The target is a Roadblock/LAMTOR2 domain-containing protein from Myxococcia.

Target sequence: MSWNPDQPDRRKNRSNVPSEAVKKQLEAIAQDGRLKAALLADEDGLTVVNIESDHDTESFAALAGFLWNTSKEIESVAGLTKIDQLTLTDPEGDTIICRFFELLGQPVVLGVIAADGDDSRRPFTDRAIAGIKRIFAQAQEDAQQGDV

Starting binder sequence: MSRKLFAITINDDSEDAAVLARRVANSLDDTPLDFLLDAMEPGDTLEITAEYGGREYVIRIRAA

Co-folded model of the target and the binder:
């Protein structure tokens, strides 16, 4: 099956986003990684999926989008090939981690907040990214199988 | 307070790492990064994980 340019993805994004499956993936890694917050945002800083938390989701998603755009500027100026993570650490413990990747050719940001800043969270965010990619790939495959 | 100092470190001591650290240091005055750095309080750290020359680097910027 070749790429299908005739399908309008914009209208399908809201109704076909596998948000419940992605939310469950985020809840699992938040529980295992003891995260205070987790969300998936687009490059415009709009929330795609979030889990319930005490944090302001809109502000966190906006920060994630800002960090995505900032990362692109740093890549250009400093000659980096790809920035895939930015981490902001408060010395009193809270750490904000943003992971940058693509879903179906679209830039997205996985944002998480952790209570401590001493532990690496990269294994948990790697697992979340892999799971989210599988969820989107399965949803795309299911839609194509309905056409056969 | 009107002027912040930043310490920049990188997780490697190769020549490529030194070039990258200098390029990041020269980027601190760029508008989008400048806004982020202005919001950082003393002791806050921004960590960047990136590829350069086919290798992964971790660059740390700490507000003084």
């Amino acid at each position: 099956m070749s790429w299908n340019p005739d399908q309008p993805d914009r209208r399908k994004n809201r109704s076909n986003v596998p948000s419940e499956a992605v939310k469950k993936q985020l809840e699992a890694i938040a529980q295992d990684g003891r995260l205070k917050a987790a969300l998936l945002a687009d490059e415009d800083g709009l929330t795609v999926v979030n889990i319930e938390s005490d944090h302001d989701t809109e502000s966190f998603a906006a920060l994630a989008g800002f960090l995505w755009n900032t990362s692109k500027e740093i890549e250009s100026v400093a000659g980096l090939t790809k920035i895939d993570q930015l981490t902001l650490t408060d010395p009193e413990g809270d750490t904000i981690i943003c992971r940058f990747f693509e879903l179906l050719g679209q830039p997205v940001v996985l944002g998480v907040i952790a209570a401590d800043g001493d532990d690496s969270r990269r294994p948990f965010t790697d697992r979340a990214i892999a799971g989210i990619k599988r969820i989107f790939a399965q949803a795309q495959e299911d839609a194509q199988q309905g056409d056969v | 307070m009107s002027r912040k100092l930043f310490a920049i470190t990188i997780n490697d001591d190769s020549e490529d790492a030194a070039v990258l650290a200098r390029r990041v240091a020269n980027s601190l005055d760029d508008t989008p990064l400048d806004f982020l750095l202005d919001a950082m309080e003393p002791g806050d750290t921004l960590e960047i994980t990136a590829e350069y020359g086919g290798r992964e680097y971790v660059i740390r910027i700490r507000a003084a």

All structures and outcomes here come from computed predictions rather than measurements.

Round 1 changes the binder's Leu36 to Asn and Glu56 to Arg. Leu36, in helix 2, rests on target Leu88, while Glu56, in strand 3, forms a salt bridge with target Arg122 near target Asp84. For this variant, binding probably deteriorates sharply. No reliable complex emerges. A polar group in a hydrophobic contact, or a positive charge facing Arg122, could be responsible.

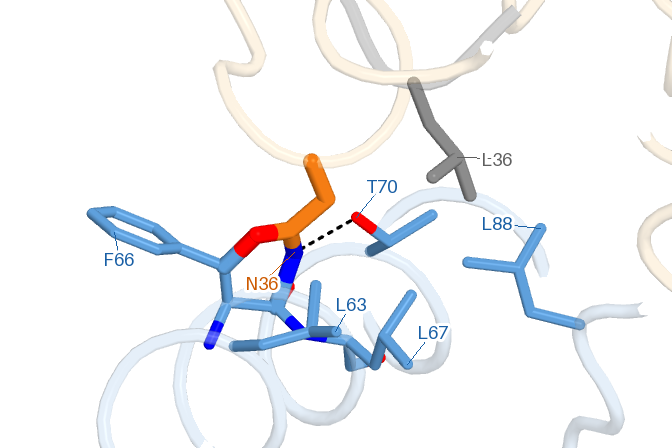
Leu36 to Asn, with the old side chain gray, the new one orange, and target residues including Phe66, Leu67 and Leu88 blue. These views use one predicted model apiece and draw its polar contacts as dashes; the discussion ignores those that don't recur across predictions.

Round 2 changes Leu33 to Phe and Met40 to Leu. Leu33, in helix 2, lies against target Ile74, and loop residue Met40 has no consistent contact. Upon these changes, the complex is predicted to form more readily. Phe33 covers target Val77 as well as Ile74, Leu40 grazes target Leu88, and binder Ser27 gains a hydrogen bond to the Val77 backbone. Broader hydrophobic coverage may help, though neither change is tested alone. Both enter the running best.

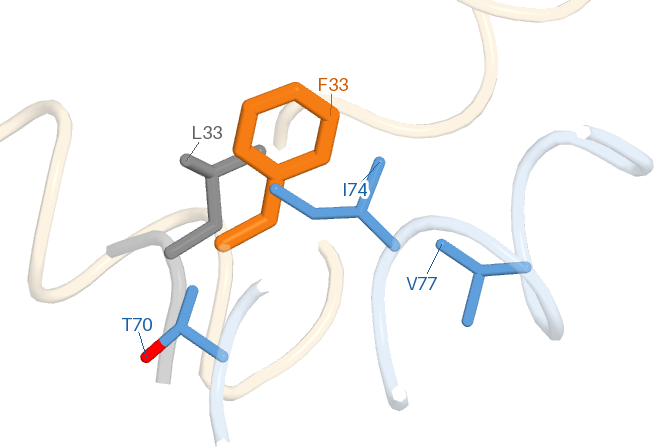
Leu33 to Phe beside target Thr70, Ile74 and Val77.

Round 3 changes Arg23 to Asn in helix 1, where the arginine hydrogen-bonds to the backbone of target Ala78. When introduced into this binder, the change has little predicted effect on binding. Asn23 only brushes Ala78, suggesting that the bond is dispensable. Arg23 stays.

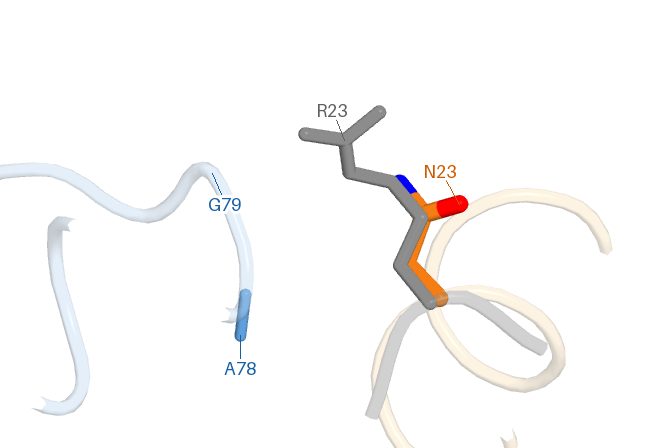
Arg23 to Asn near target Ala78 and Gly79.

Round 4 changes Pro32 to Leu and Tyr52 to Phe. Pro32, in helix 2, touches target Thr70 and Glu73, and Tyr52, in strand 2, touches target Gly79 and Leu80. The predicted effect on binding, judged against the running best, is a reduction. Both replacements keep those contacts, Leu32 adds a backbone hydrogen bond to Glu73, and binder Phe35 and Leu36 reach target Phe66. The contacts do not explain the loss, and the pair is dropped.

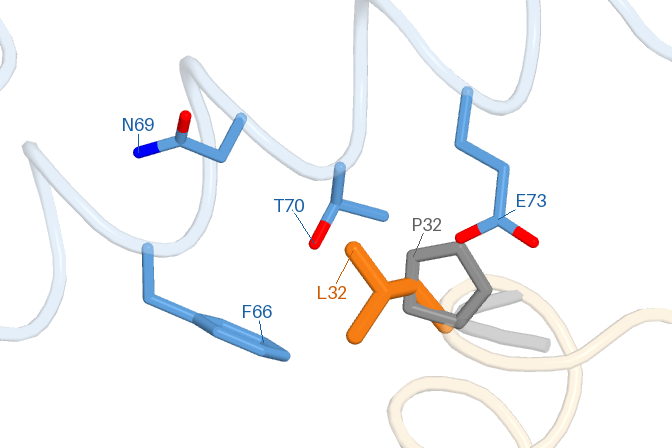
Pro32 to Leu beside target Phe66, Asn69, Thr70 and Glu73.

Round 5 changes Asp30 to Ser and Ala50 to Gly. Loop residue Asp30 skims target Val77, and Ala50, in strand 2, sits against target Leu80 and Ile83. With the running best as the baseline, the pair raises predicted affinity. Ser30 and binder Pro32 settle against Val77, while Gly50 only lightly touches the target from Leu80 to Ile83. Removing a charge beside Val77, or a methyl group from a tight space, may permit a closer fit. Both changes are carried forward.

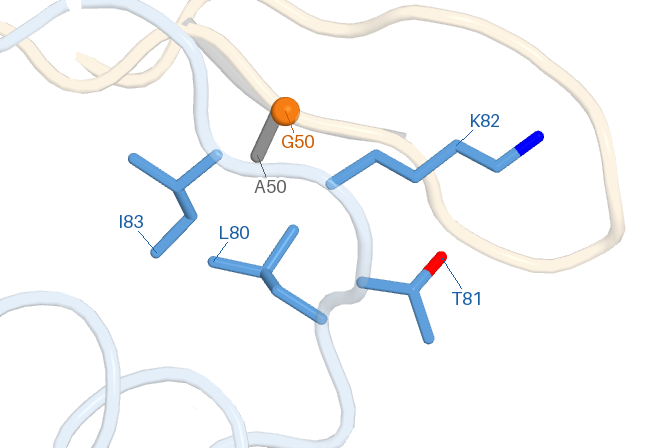
Ala50 to Gly alongside target Leu80, Thr81, Lys82 and Ile83.

Round 6 changes Thr31 to Pro in helix 2, at a position with no regular target contact. The prediction is essentially no change in binding. Pro31 grazes target Val77 as binder Ser27 and Ser30 loosen against it. Proline is often tolerated at the start of a helix, which may apply here. Thr31 is retained.

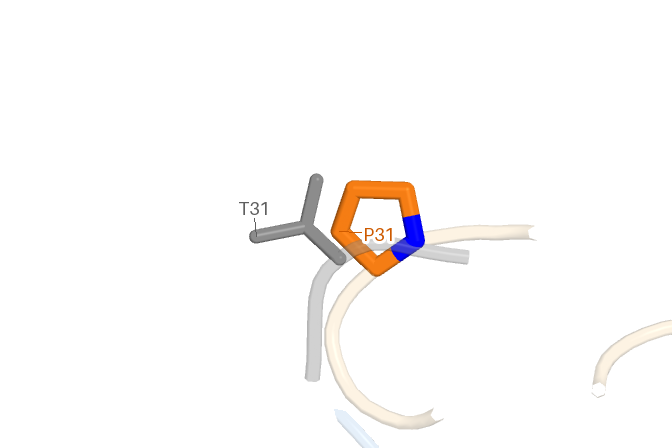
Thr31 to Pro, with no target residue close enough to be drawn.

Round 7 changes Leu40 to Lys and Gly50 to Ile. Both old residues make only light contact, Leu40 with target Leu88 and Gly50 with target Leu80 through Ile83. For this variant, binding probably deteriorates greatly, and no dependable pose is found. A branched side chain may not fit at position 50, and lysine brings charge near a hydrophobic surface. Neither is kept.

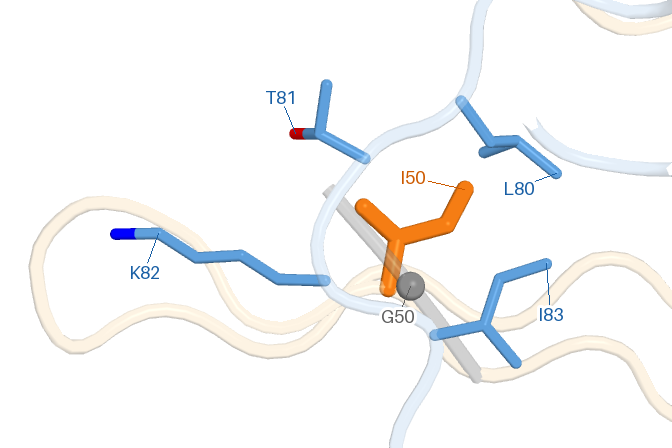
Gly50 to Ile, laid onto the earlier design's pose beside target Leu80 through Ile83.

Round 8 changes Leu20 to Tyr in helix 1, where leucine meets target Leu80. Upon this change, the complex is predicted to form far less readily. Tyr20 still reaches Leu80, but binder Ser27 loses its hold on target Val77, and binder Pro32 leaves target Ile74. The larger ring probably pushes the binder's helices out of position. Leu20 remains.

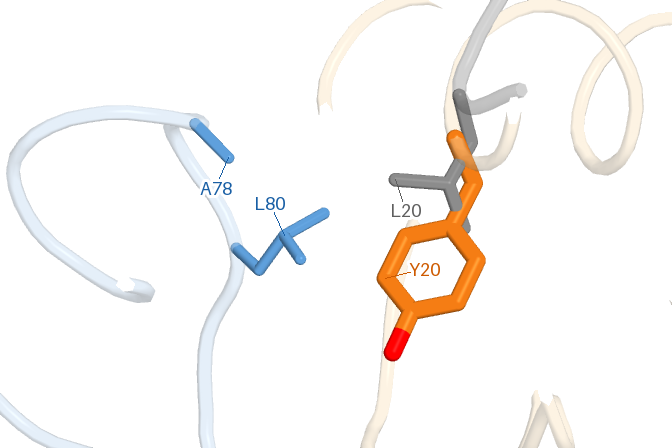
Leu20 to Tyr near target Ala78 and Leu80.

Round 9 changes Ile59 to Phe in strand 3, another position touching target Leu80. In this binder, the change is expected to impair binding. Phe59 keeps the contact, but binder Ser27 no longer packs against target Val77, and binder Glu51 loses a salt bridge with target Lys82. The space around Leu80 again seems poorly suited to an added ring, and Ile59 stays.

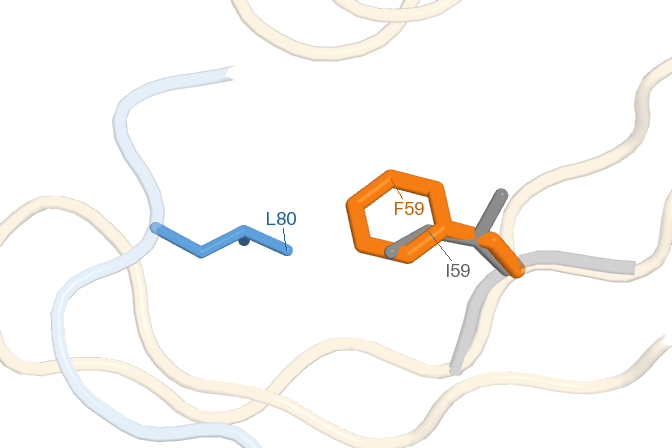
Ile59 to Phe beside target Leu80.

Round 10 changes Phe35 to Ala in helix 2, where the ring just reaches target Phe66. The predicted effect, judged against the running best, is roughly neutral. Ala35 also grazes Phe66, and target Asp119 gains a salt bridge with binder Arg60 while nearing the like-charged binder Glu47. The ring appears to contribute little, but the running best keeps it.

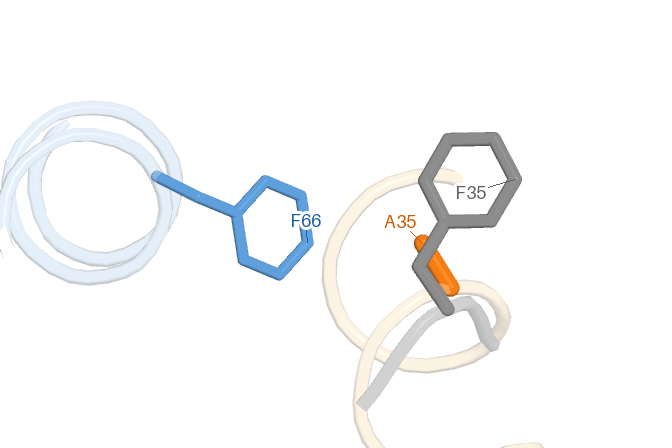
Phe35 to Ala near target Phe66.

Round 11 changes Leu36 to Ser and Leu40 to Ile. Leu36 now lies against target Leu67 and Thr70, and Leu40 skims target Leu88. Relative to the running best, the pair greatly lowers predicted affinity, leaving no credible pose. Lost hydrophobic bulk at position 36 is the likelier cause, although Ile40 cannot be excluded. Both leucines stay.

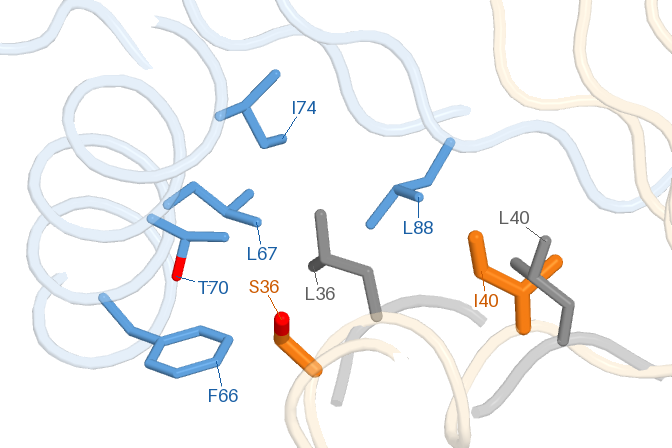
Leu36 to Ser and Leu40 to Ile, laid onto the earlier design's pose near target Phe66, Leu67, Thr70, Ile74 and Leu88.

Round 12 changes Tyr52 to Asn, at a position now only brushing target Gly79 and Leu80. The prediction is about the same binding. Asn52 hydrogen-bonds to the Gly79 backbone, perhaps making up for the ring's slight contact. Tyr52 is retained.

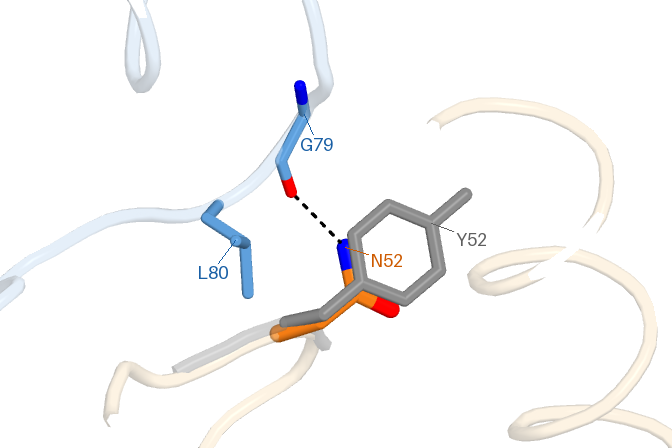
Tyr52 to Asn beside target Gly79 and Leu80.

Round 13 changes Leu36 to Lys and Asp44 to Ser. Leu36 touches target Leu67 and Thr70, while Asp44, in strand 2, lies against the like-charged target Asp90. For this variant, binding probably deteriorates severely. Lys36 rests on target Phe66 instead, Ser44 makes only faint contacts, and binder Ser27 loses its hydrogen bond to target Val77. Like asparagine and serine, lysine probably suits the hydrophobic site at position 36 poorly, though none is tested alone. The pair is discarded.

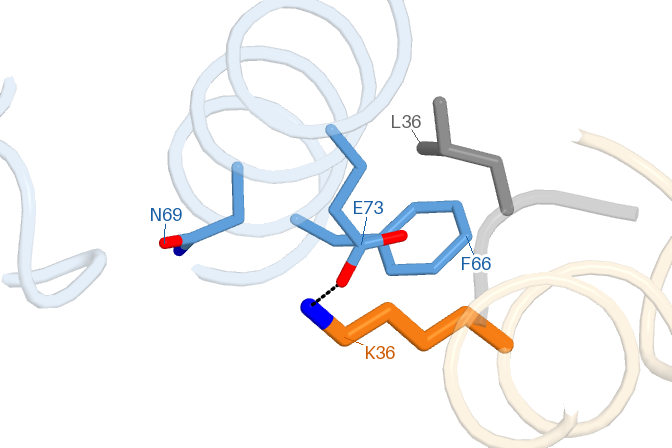
Leu36 to Lys, with the old binder laid onto the new pose near target Phe66, Asn69 and Glu73.

Round 14 changes Pro32 to Lys and Ile48 to Ala. Pro32 contacts target Glu73, Ile74 and Val77, and Ile48, in strand 2, fits among target Ile74, Ile83 and Leu86. Upon these changes, the complex is predicted to form much less readily. Both new residues barely reach the target, and binder Leu46 loses target Leu88. Alanine may leave a hydrophobic cavity, while lysine forms no salt bridge with Glu73 in return. Neither is adopted.

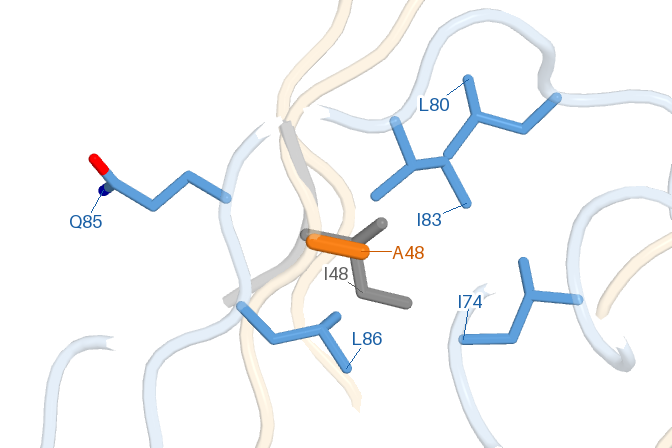
Ile48 to Ala among target Ile74, Leu80, Ile83, Gln85 and Leu86.

Round 15 changes Asp44 to Ile and Thr49 to Asp. Asp44 adjoins target Asp90, and Thr49, in strand 2, pairs its backbone with target Asp84 and Gln85. When introduced together, these changes impair predicted binding. Ile44 rests on Asp90, and Asp49 keeps the pairing and forms a salt bridge with target Arg122, which binder Glu56 loses. Trading salt bridges may gain nothing, and aspartate generally favors strands less than threonine does. The running best stands.

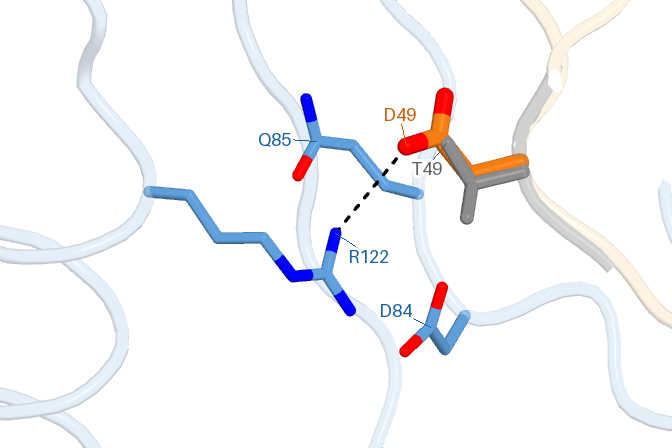
Thr49 to Asp near target Asp84, Gln85 and Arg122.

Round 16 changes Ser27 to Phe and Asp44 to Ile. Ser27, in helix 1, touches target Val77 and hydrogen-bonds to its backbone, while Asp44 adjoins target Asp90. The predicted effect against the running best is a large reduction. Phe27 spreads over target Glu73, Ile74 and Val77 without that bond, and binder Ser30 and Pro32 lose Val77. The ring may crowd out its neighbors, although Ile44, now against target Thr89 and Asp90, could share the cost. Both are dropped.

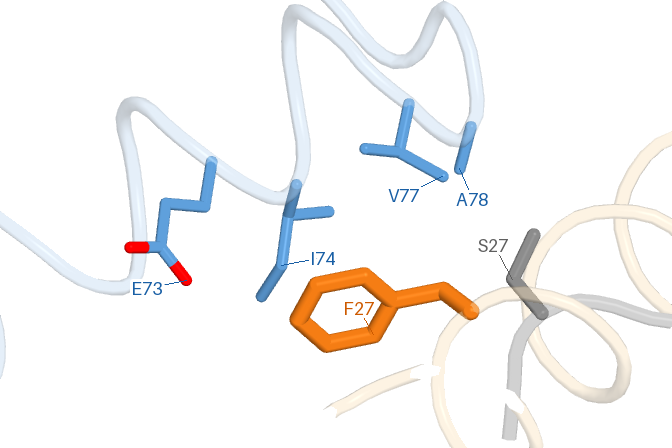
Ser27 to Phe beside target Glu73, Ile74, Val77 and Ala78.

Round 17 changes Leu46 to Lys and Ile48 to Val, both in strand 2. Leu46 meets target Leu88, and Ile48 meets target Ile74, Ile83 and Leu86. With the running best as the baseline, predicted affinity falls steeply, and the binder finds no convincing pose. Burying a charge while shortening a neighboring side chain probably undermines the strand's hydrophobic face. Neither change is kept.

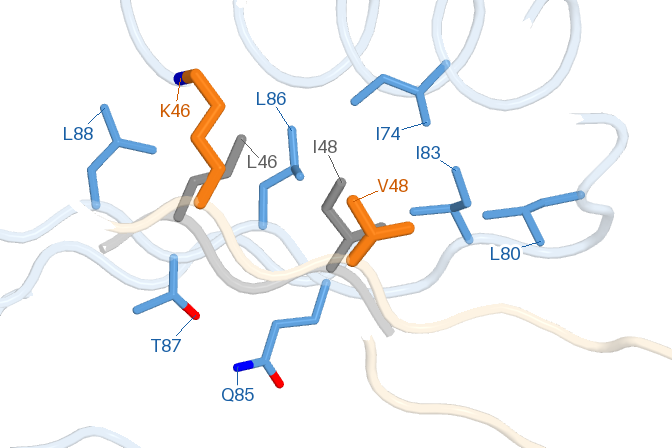
Leu46 to Lys and Ile48 to Val, with target residues including Ile74, Ile83, Leu86 and Leu88.

Round 18 changes Asp44 to Arg and Glu47 to Arg. Asp44 faces target Asp90, and Glu47, in strand 2, pairs its backbone with target Thr87. The prediction is a worse binder. Arg44 forms a salt bridge with Asp90, and Arg47 forms one with target Asp119 while keeping the pairing. These contacts look favorable and leave the result unexplained. Both acidic residues stay.

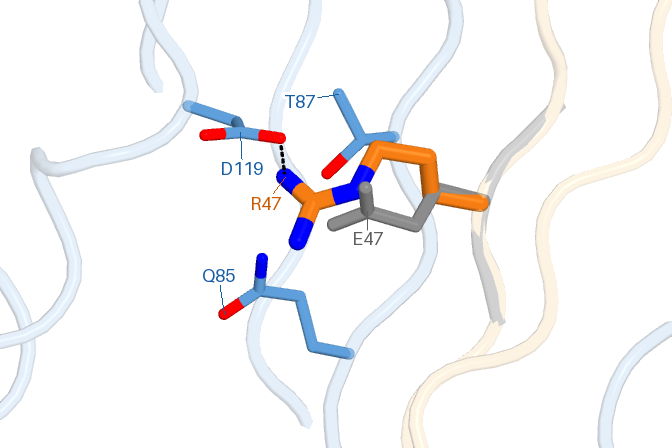
Glu47 to Arg near target Gln85, Thr87 and Asp119.

Round 19 changes Pro32 to Leu alone, where proline touches target Glu73, Ile74 and Val77. For this variant, binding probably improves. Leu32 lies across target Phe66, Asn69, Thr70 and Glu73. Unlike proline, it has a backbone NH, and its backbone hydrogen-bonds to Glu73, as do binder Ser30 and the Thr31 backbone. The acidic side chain probably caps the start of helix 2. Round 4 included Tyr52 to Phe and preceded Ser30 and Gly50, so either difference could explain its opposite result. Leu32 is carried forward.

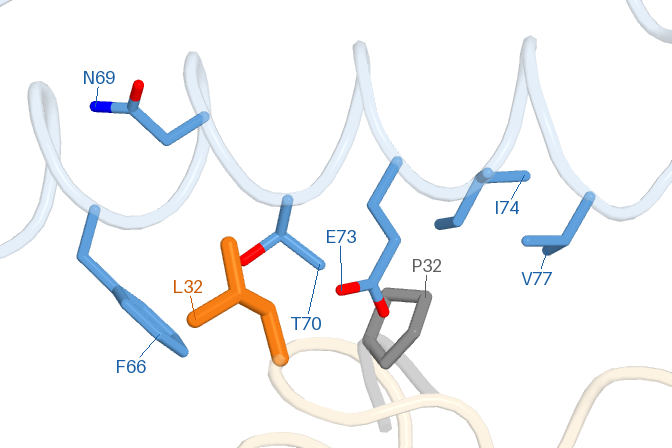
Pro32 to Leu beside target Phe66, Asn69, Thr70, Glu73, Ile74 and Val77.

The round 19 design is the best overall, with a confidently modelled interface and much better predicted binding than the start. It carries Asp30 to Ser, Pro32 to Leu, Leu33 to Phe, Met40 to Leu and Ala50 to Gly.

Final binder sequence: MSRKLFAITINDDSEDAAVLARRVANSLDSTLFDFLLDALEPGDTLEITGEYGGREYVIRIRAA

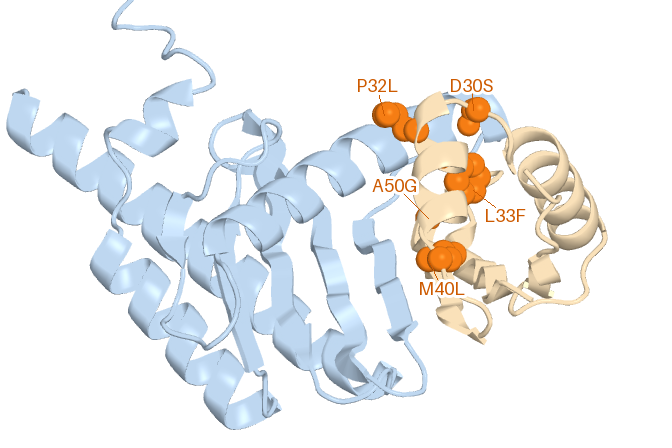
The final complex, with the target pale blue, the binder pale orange and side chains that differ from the start as orange spheres.

Against this target, the predictions favor a binder strand that pairs its backbone with the target's edge from Thr81 to Thr89, with hydrophobic Leu46 and Ile48 covering target Ile83, Leu86 and Leu88, and little bulk at position 50. In binder helix 2, they favor Leu32, Phe33 and Leu36 over target Phe66, Leu67, Thr70 and Ile74. Small polar residues suit binder positions 27 and 30, hydrogen-bonding to the target's Val77 backbone and Glu73 respectively, and free backbone NH groups at the start of helix 2 also suit Glu73. Aliphatic side chains are preferred at binder positions 20 and 59, around target Leu80, whereas positions 23, 31, 35 and 52 tolerate the single changes tried.

The predictions disfavor aromatic rings at positions 20 and 59. Less certainly, since these changes come in pairs, they disfavor bulk at 27 or 50, polar residues at 36 or 46, and shorter side chains at 48. Variants that relieve like charges or add salt bridges along the binder's strand bring no predicted gain, so close hydrophobic fit and backbone hydrogen bonds appear to matter more.